Designing an antibody Fv against a DUF6514 family protein from Cellulosilyticum

Target sequence: MTIEKVLVGKNDLPLGTVNYYMIKKLGYYGEDFYGVEVAESSSDQMTSHIEYFSENAAEANELVTALYKNSVSGVHLQEVIDELIH

Starting Fv, numbered sequentially along each chain: VH: QVQLVQSGAEVKKPGSSVKVSCKASGGPILYKTLSWVRQAPGQGLEWMGWITPLLDKTNYAQKFQGRVIITADESSNTAYMELNSLKSEDTAVYYCAKPNYRFPYSRSSSSGEYKYIWGQGTMVTVSS VL: DIVLTQTPLSLPVSLGDQASISCRSSQSLVDSNGNNNLHWYLQKPGQSPKLLIYKASNRYSGVPDRFSGSGSGTDFTLKISRVEAEDLGVYFCSQDLRSYIMTFGAGTKLELK

The two are predicted to dock like this:
Amino acid sequence: MTIEKVLVGKNDLPLGTVNYYMIKKLGYYGEDFYGVEVAESSSDQMTSHIEYFSENAAEANELVTALYKNSVSGVHLQEVIDELIH
Amino acid sequence: QVQLVQSGAEVKKPGSSVKVSCKASGGPILYKTLSWVRQAPGQGLEWMGWITPLLDKTNYAQKFQGRVIITADESSNTAYMELNSLKSEDTAVYYCAKPNYRFPYSRSSSSGEYKYIWGQGTMVTVSS
Amino acid sequence: DIVLTQTPLSLPVSLGDQASISCRSSQSLVDSNGNNNLHWYLQKPGQSPKLLIYKASNRYSGVPDRFSGSGSGTDFTLKISRVEAEDLGVYFCSQDLRSYIMTFGAGTKLELK
Repeated sequence: MTIEKVLVGKNDLPLGTVNYYMIKKLGYYGEDFYGVEVAESSSDQMTSHIEYFSENAAEANELVTALYKNSVSGVHLQEVIDELIH
Repeated sequence: QVQLVQSGAEVKKPGSSVKVSCKASGGPILYKTLSWVRQAPGQGLEWMGWITPLLDKTNYAQKFQGRVIITADESSNTAYMELNSLKSEDTAVYYCAKPNYRFPYSRSSSSGEYKYIWGQGTMVTVSS
Repeated sequence: DIVLTQTPLSLPVSLGDQASISCRSSQSLVDSNGNNNLHWYLQKPGQSPKLLIYKASNRYSGVPDRFSGSGSGTDFTLKISRVEAEDLGVYFCSQDLRSYIMTFGAGTKLELK
């Protein structure tokens, strides 16, 4: 369950808006666990792609910021995490 | 399937520089980690460094720090490795490579498949 | 740096022989999930390395069952139960325990007597 959600940035595109959020939940042992939500909205549709991937807030913020600055679509989110988070 | 195609062989003089290219297919280079590894004739493999274009990060082996520059060009989907101040001992085949997970959970699983995809190699000869 | 030491560096065999190659690491290669991040490659002349065994003991798709990997922590072994002509070449162990930083053994040349 997401307990914190902070907008990092948004991209207004001809087909709709993409919002990039840094999100947090409590892990199994009560630790902070960070992730990203890429929320894509248009006149007809809303989709969200959510992945939690780090106990390190700075690492999570760096990735979410990079996704925002490169306008990365949510459909690529899992690939990005698999390739870049160790 | 990702494929990595490298530039052709080069002959260089000591003191010069070489820049080897590695063109990726099967997806944007932006999302990849690209490594460079070399092999001198009759010798073993030596990791040089990697680039993570999305995060704008590079990591170089200590031996090459200050001589190697790894870059990526998103528009051509191509990574580059430049080695400066060449010496005869830099004569080698230079490979680009990337990690490749065949299943979403393979990184954490003991049975999940994990490999590097390798380019065909680029021979660089430094004649003294 | 994690150093991998292979022995032997040259292994002359006859076809049908059993072959055994050792790789020793200067540090444990076990990650937080309990996986051994030690891999075995075969390289033939003029080719890039081809994966045989990943995570110490797992055969990559299409690799014959005469190849087996074993070991844990710092000591690893690749075995070929019956050497065939296509098995000749140079075998490397490699590791990528931390952040895709790769190191390699010096290689073991499997060649005919």

All structures and changes in binding described here were computed, not measured.

Design 1. The edit was light Tyr100 to Ile, in CDR-L3, where the tyrosine had rested against target His86. Predicted binding was essentially unchanged, and the starting design remained the running best. The binder shifted and the isoleucine made no lasting contact, suggesting that the tyrosine's contact had contributed little.

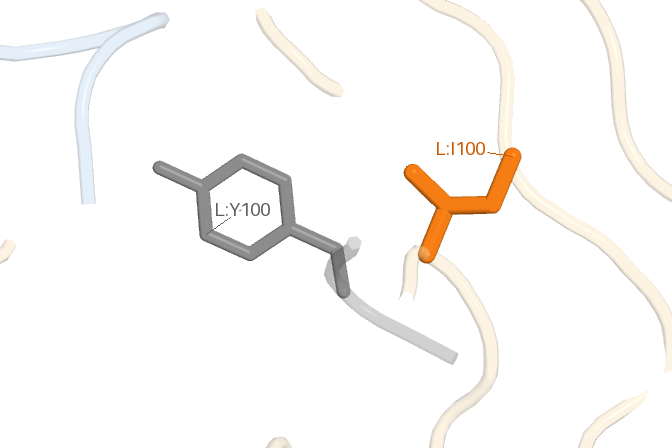
Light Tyr100 to Ile, with no target residue near enough to draw; in all close-ups, old side chains are gray, new ones orange and target residues blue. Dashes in these pictures mark polar contacts in a single prediction; some don't hold up in repeat predictions, and the text doesn't count them.

Design 2. Heavy Leu54 to Ile altered a CDR-H2 residue nestled among target Ala66, Asn70, Val80 and Leu84. Predicted affinity decreased, and the edit was dropped. No reliable complex emerged. Isoleucine is as hydrophobic as leucine but branches closer to the backbone, so this patch may be selective about shape.

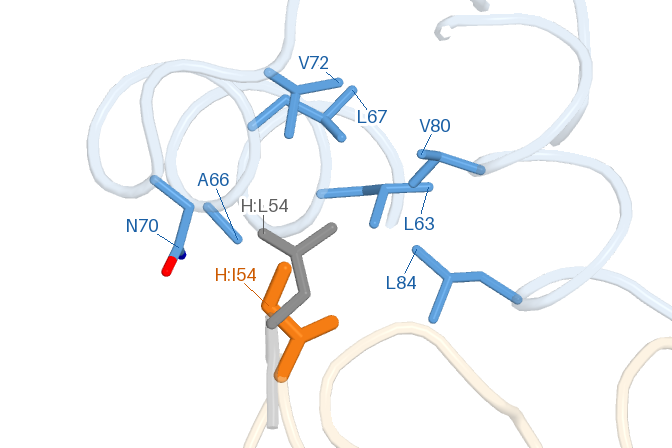
Heavy Leu54 to Ile, with target Leu63, Ala66, Leu67, Asn70, Val72, Val80 and Leu84.

Design 3. Heavy Thr33 to Val, in CDR-H1, replaced a residue that hydrogen-bonded to the backbone of target Glu83. The edit was predicted to improve binding and entered the running best. Valine only grazed target Glu83 and Leu84, so the contacts do not explain the gain. Perhaps a methyl group is cheaper to bury here than a hydroxyl.

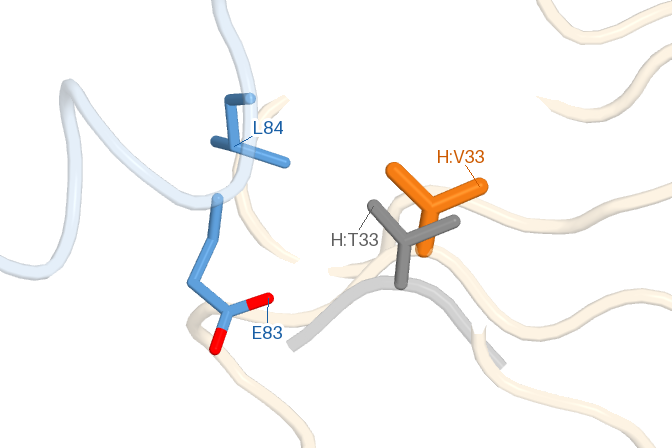
Heavy Thr33 to Val, beside target Glu83 and Leu84.

Design 4. Heavy Tyr31 to Phe was paired with light Tyr100 to Leu. The heavy tyrosine, in CDR-H1, had lain against target Val72, His76, Glu79 and Val80. The light one by now hydrogen-bonded to the backbone of target Glu83 and Leu84, besides touching His86. Predicted affinity increased, and both edits were carried forward. Heavy Phe31 kept all its neighbors except Glu79, while light Leu100 kept only His86. As the binder shifted, heavy Tyr101 gained a hydrogen bond to target His86, and heavy Tyr105 reached target Gln78 and Asp82. These new CDR-H3 contacts may explain the gain, which cannot be assigned to either edit.

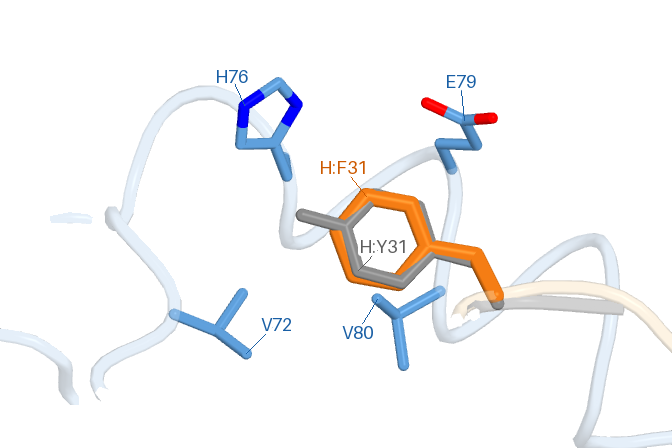
Heavy Tyr31 to Phe, with target Val72, His76, Glu79 and Val80.

Design 5. Heavy Leu30 to Gly, in CDR-H1, came with light Leu100 to Phe. The leucines had touched target Asn70 and His86, respectively. The design was predicted to bind far worse and was discarded. It could not be placed reliably on the target. Glycine removes a side chain and can loosen a loop, while phenylalanine adds bulk; either could have been responsible.

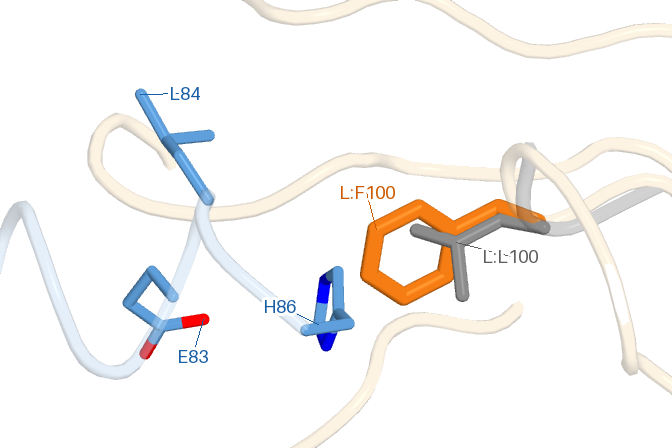
Light Leu100 to Phe, overlaid on the earlier complex, with target Glu83, Leu84 and His86.

Design 6. The edits were heavy Leu30 to Ser, Lys57 to His and Tyr105 to Lys. Leu30 had touched target Asn70, and Lys57, in CDR-H2, had formed a salt bridge with target Glu62. Tyr105 had lain against target Gln78 and hydrogen-bonded to Glu51 and, through its own backbone, to Asp82. Predicted binding was sharply reduced, and the running best stood. Again the placement was uncertain. Losing Leu30 was common to this design and the previous one, but giving up a positive charge opposite Glu62 could also have been costly.

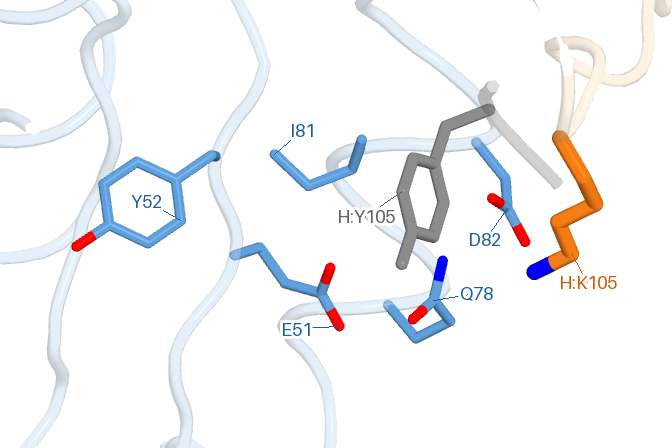
Heavy Tyr105 to Lys, overlaid on the earlier complex, with target Glu51, Tyr52, Gln78, Ile81 and Asp82.

Design 7. CDR-H3 received heavy Pro99 to Ser, Asn100 to His and Ser111 to Gly. The proline had brushed target Glu83 and His86, and the other two had no stable contact. Together the edits were expected to help, and this design became the running best. Heavy His100 hydrogen-bonded to the backbone of target Glu83 and lay against His86; Ser99 only skimmed Glu83, and Gly111 stayed clear. The binder shifted, bringing heavy Phe103 onto target Phe53 and Glu59 and giving heavy Tyr105 a backbone-to-backbone hydrogen bond with target Glu55. In exchange, heavy Thr52 and Leu54 drew back from target Leu84, and heavy Tyr101 lost its bond to His86. Removing a proline and adding a glycine may have freed the loop to settle differently, though no edit was tested alone.

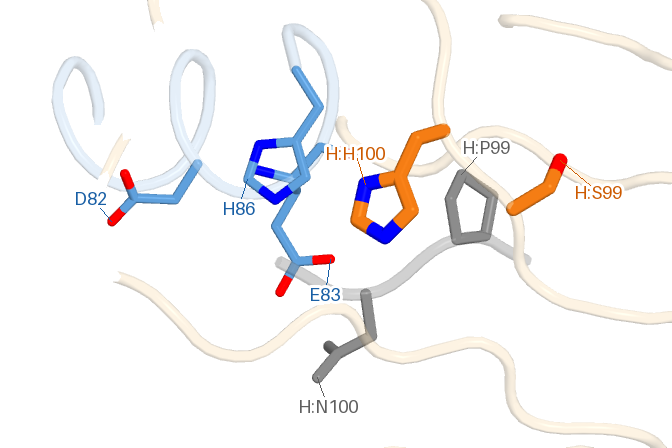
Heavy Asn100 to His and Pro99 to Ser, the old binder overlaid on the new, with target Asp82, Glu83 and His86.

Design 8. Light Ser99 to Asp changed a CDR-L3 residue with no persistent target contact. It was predicted to impair binding severely and was not kept. The aspartate made no contact either, yet heavy His100 left target His86, heavy Phe103 left Phe53, and heavy Tyr105 lost its bond to Glu55. New contacts with target Leu84 and Ile85 apparently did not compensate. The effect seems indirect: a negative charge may disturb CDR-H3 or be repelled by this acidic target.

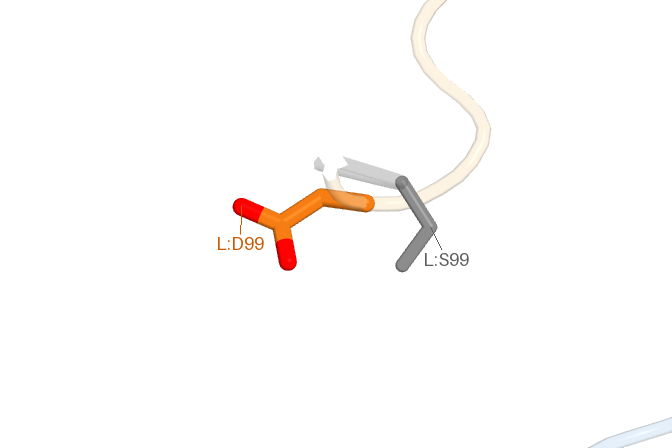
Light Ser99 to Asp, with no target residue close enough to be drawn.

Design 9. This design combined heavy Phe31 to Tyr, Thr52 to Val and Tyr105 to Gly. Phe31 had covered target Val72, His76, Glu79 and Val80, while Thr52, in CDR-H2, had grazed target Leu84. Tyr105 had lain against target Asn56 and Glu59, its backbone bonding to Glu55 and Glu59. Predicted affinity stayed about level, so the running best was retained. Tyr31 and Val52 reproduced the old contacts, and Gly105 kept both backbone bonds and added one to target Ser54. That continuity probably explains the similar outcome.

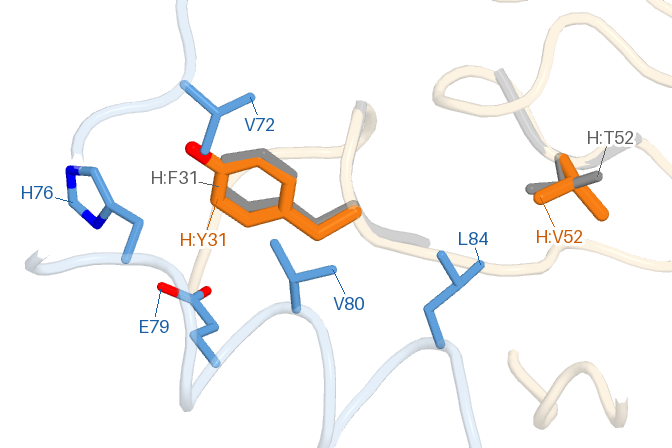
Heavy Phe31 to Tyr and Thr52 to Val, with target Val72, His76, Glu79, Val80 and Leu84.

Design 10. Heavy Lys32 to Leu, in CDR-H1, accompanied heavy Ser106 to Ala, in CDR-H3. The lysine had no regular partner, and the serine had touched target Ile85. Predicted binding was about the same, and neither edit was adopted. Leu32 brushed target Glu83, and Ala106 sat lightly against target Phe53, Ser54, Glu59 and Ile85. Neither the lysine's charge nor the serine's hydroxyl appeared essential.

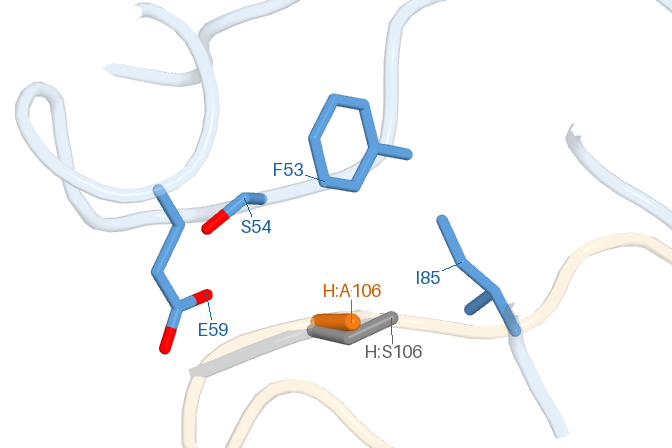
Heavy Ser106 to Ala, with target Phe53, Ser54, Glu59 and Ile85.

Design 11. The edits, all in CDR-H3, were heavy Tyr101 to Glu, Phe103 to Ser and Tyr114 to His. Tyr101 had rested on target Leu84, Phe103 on Phe53, Glu59 and Ile85, and Tyr114 on His86. Predicted affinity decreased steeply, leaving the running best in place. None of the replacements held a contact. The binder moved, heavy His100 and Tyr105 lost contacts too, and heavy Lys32 paired with target Glu79. Smaller, more polar side chains probably could not replace the aromatic packing, and the added negative charge may have compounded the loss.

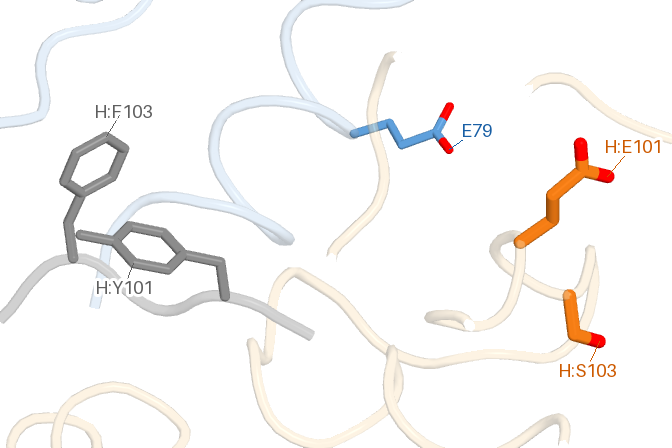
Heavy Phe103 to Ser and Tyr101 to Glu, the old binder overlaid on the new, with target Glu79.

Design 12. Heavy Phe31 to Trp, Tyr101 to Ile and Phe103 to Tyr were made together. Phe31 had covered target Val72, His76, Glu79 and Val80, Tyr101 had met Leu84, and Phe103 had met Phe53, Glu59 and Ile85. The combination was expected to hurt and was set aside. Trp31 kept the same neighbors and added a hydrogen bond to target Glu79, but Ile101 and Tyr103 lost contact as the binder shifted. The CDR-H3 edits may have been at fault, although the larger tryptophan could also have displaced the binder.

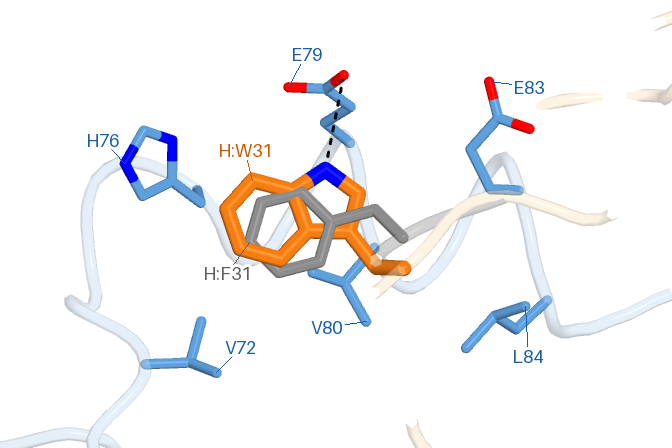
Heavy Phe31 to Trp, with target Val72, His76, Glu79, Val80, Glu83 and Leu84.

Design 13. Heavy Tyr105 to Gly was made alone, removing a ring that lay against target Asn56 and Glu59. Predicted binding was effectively unchanged, and the running best kept its tyrosine. The glycine backbone hydrogen-bonded to target Ser54, Glu55 and Glu59. This position therefore seemed to work mainly through its backbone.

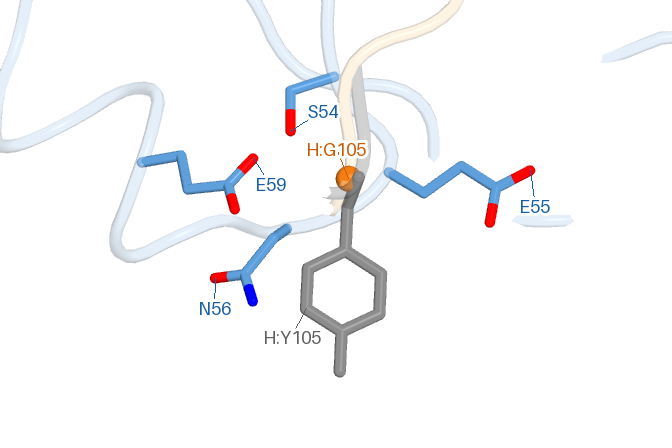
Heavy Tyr105 to Gly, with target Ser54, Glu55, Asn56 and Glu59.

Design 14. Heavy Tyr101 to Phe was combined with heavy Tyr105 to Arg. Tyr101 had touched target Leu84, and Tyr105 had engaged target Glu55, Asn56 and Glu59. The design was predicted to bind worse and was not pursued. In the shifted complex, Phe101 had no firm contact, and Arg105 lay against target Ile81 with its backbone bonded to Asp82. Heavy Phe103 left target Phe53 and Glu59, and heavy His100 left His86. Since glycine was tolerated at 105, losing that ring was an unlikely cause. The arginine may have redirected the loop, or the Tyr101 hydroxyl may have helped hold it.

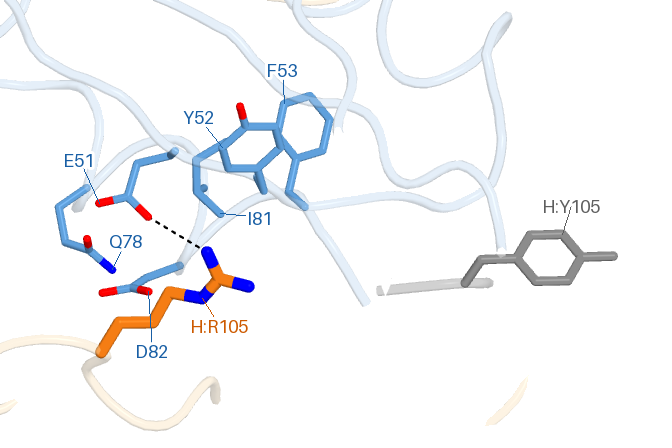
Heavy Tyr105 to Arg, the old binder overlaid on the new, with target Glu51, Tyr52, Phe53, Gln78, Ile81 and Asp82.

Design 15. The edits were heavy Lys57 to Asn, Lys98 to Arg and Phe103 to His. Lys57 had formed a salt bridge with target Glu62, and Lys98, in CDR-H3, with Glu83; Phe103 had rested on target Phe53, Glu59 and Ile85. Predicted binding was greatly reduced, and the edits were dropped. Both salt bridges vanished, even though arginine retains the charge, and His103 only brushed target Gln78 and Asp82. The binder shifted, and heavy His100 and Tyr105 also lost contacts. Losing several anchors at once probably explains the drop, but their shares cannot be separated.

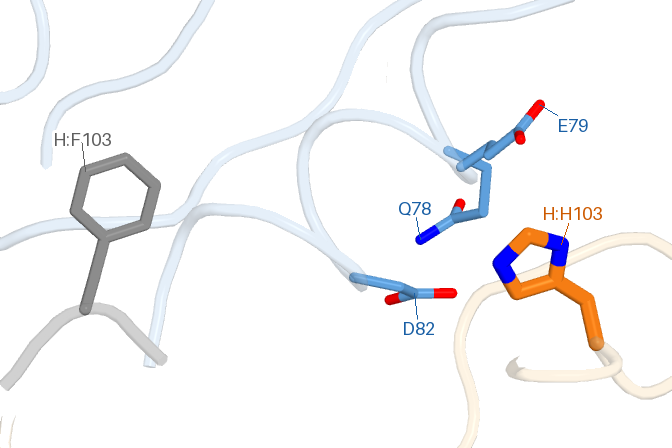
Heavy Phe103 to His, the old binder overlaid on the new, with target Gln78, Glu79 and Asp82.

Design 7 was the best overall, with a confidently modelled interface and predicted binding far better than at the start. It carried heavy Tyr31 to Phe, Thr33 to Val, Pro99 to Ser, Asn100 to His and Ser111 to Gly, plus light Tyr100 to Leu.

Final Fv: VH: QVQLVQSGAEVKKPGSSVKVSCKASGGPILFKVLSWVRQAPGQGLEWMGWITPLLDKTNYAQKFQGRVIITADESSNTAYMELNSLKSEDTAVYYCAKSHYRFPYSRSSSGGEYKYIWGQGTMVTVSS VL: DIVLTQTPLSLPVSLGDQASISCRSSQSLVDSNGNNNLHWYLQKPGQSPKLLIYKASNRYSGVPDRFSGSGSGTDFTLKISRVEAEDLGVYFCSQDLRSLIMTFGAGTKLELK

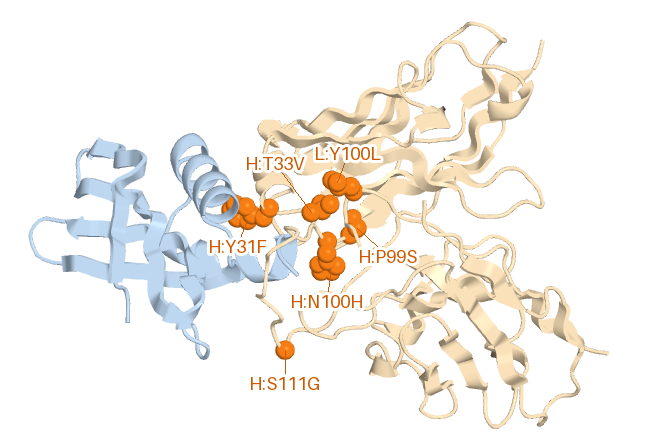
The whole final complex, with the target pale blue, the binder pale orange and side chains that differ from the start as orange spheres.

The predictions favor an interface carried by the heavy chain, with nonpolar side chains on the target's helices. These are heavy Leu30 against Asn70, Phe or Tyr at heavy 31 over Val72, His76, Glu79 and Val80, heavy Leu54 against Ala66, Asn70 and Val80, and heavy Leu55 on Leu84. Nearby, Val is preferred to Thr at heavy 33.

They also favor positive charges facing the target's glutamates: heavy Lys57 with Glu62, Lys98 with Glu83, and Arg107, never edited, with Glu31 and Glu55. In CDR-H3, the favored arrangement sets heavy Phe103 on target Phe53 and Ile85, heavy Tyr101 on Leu84, and heavy His100, Arg102 and Tyr114 around His86. Heavy 105 supplies backbone hydrogen bonds, for which Tyr or Gly serves.

The clearest edits to avoid, each predicted to hurt on its own, are Ile at heavy 54 and Asp at light 99. Replacing heavy Leu30, Lys57, Tyr101 or Phe103, or placing Lys or Arg at heavy 105, also consistently accompanied weaker predicted binding, though only in combination with other edits.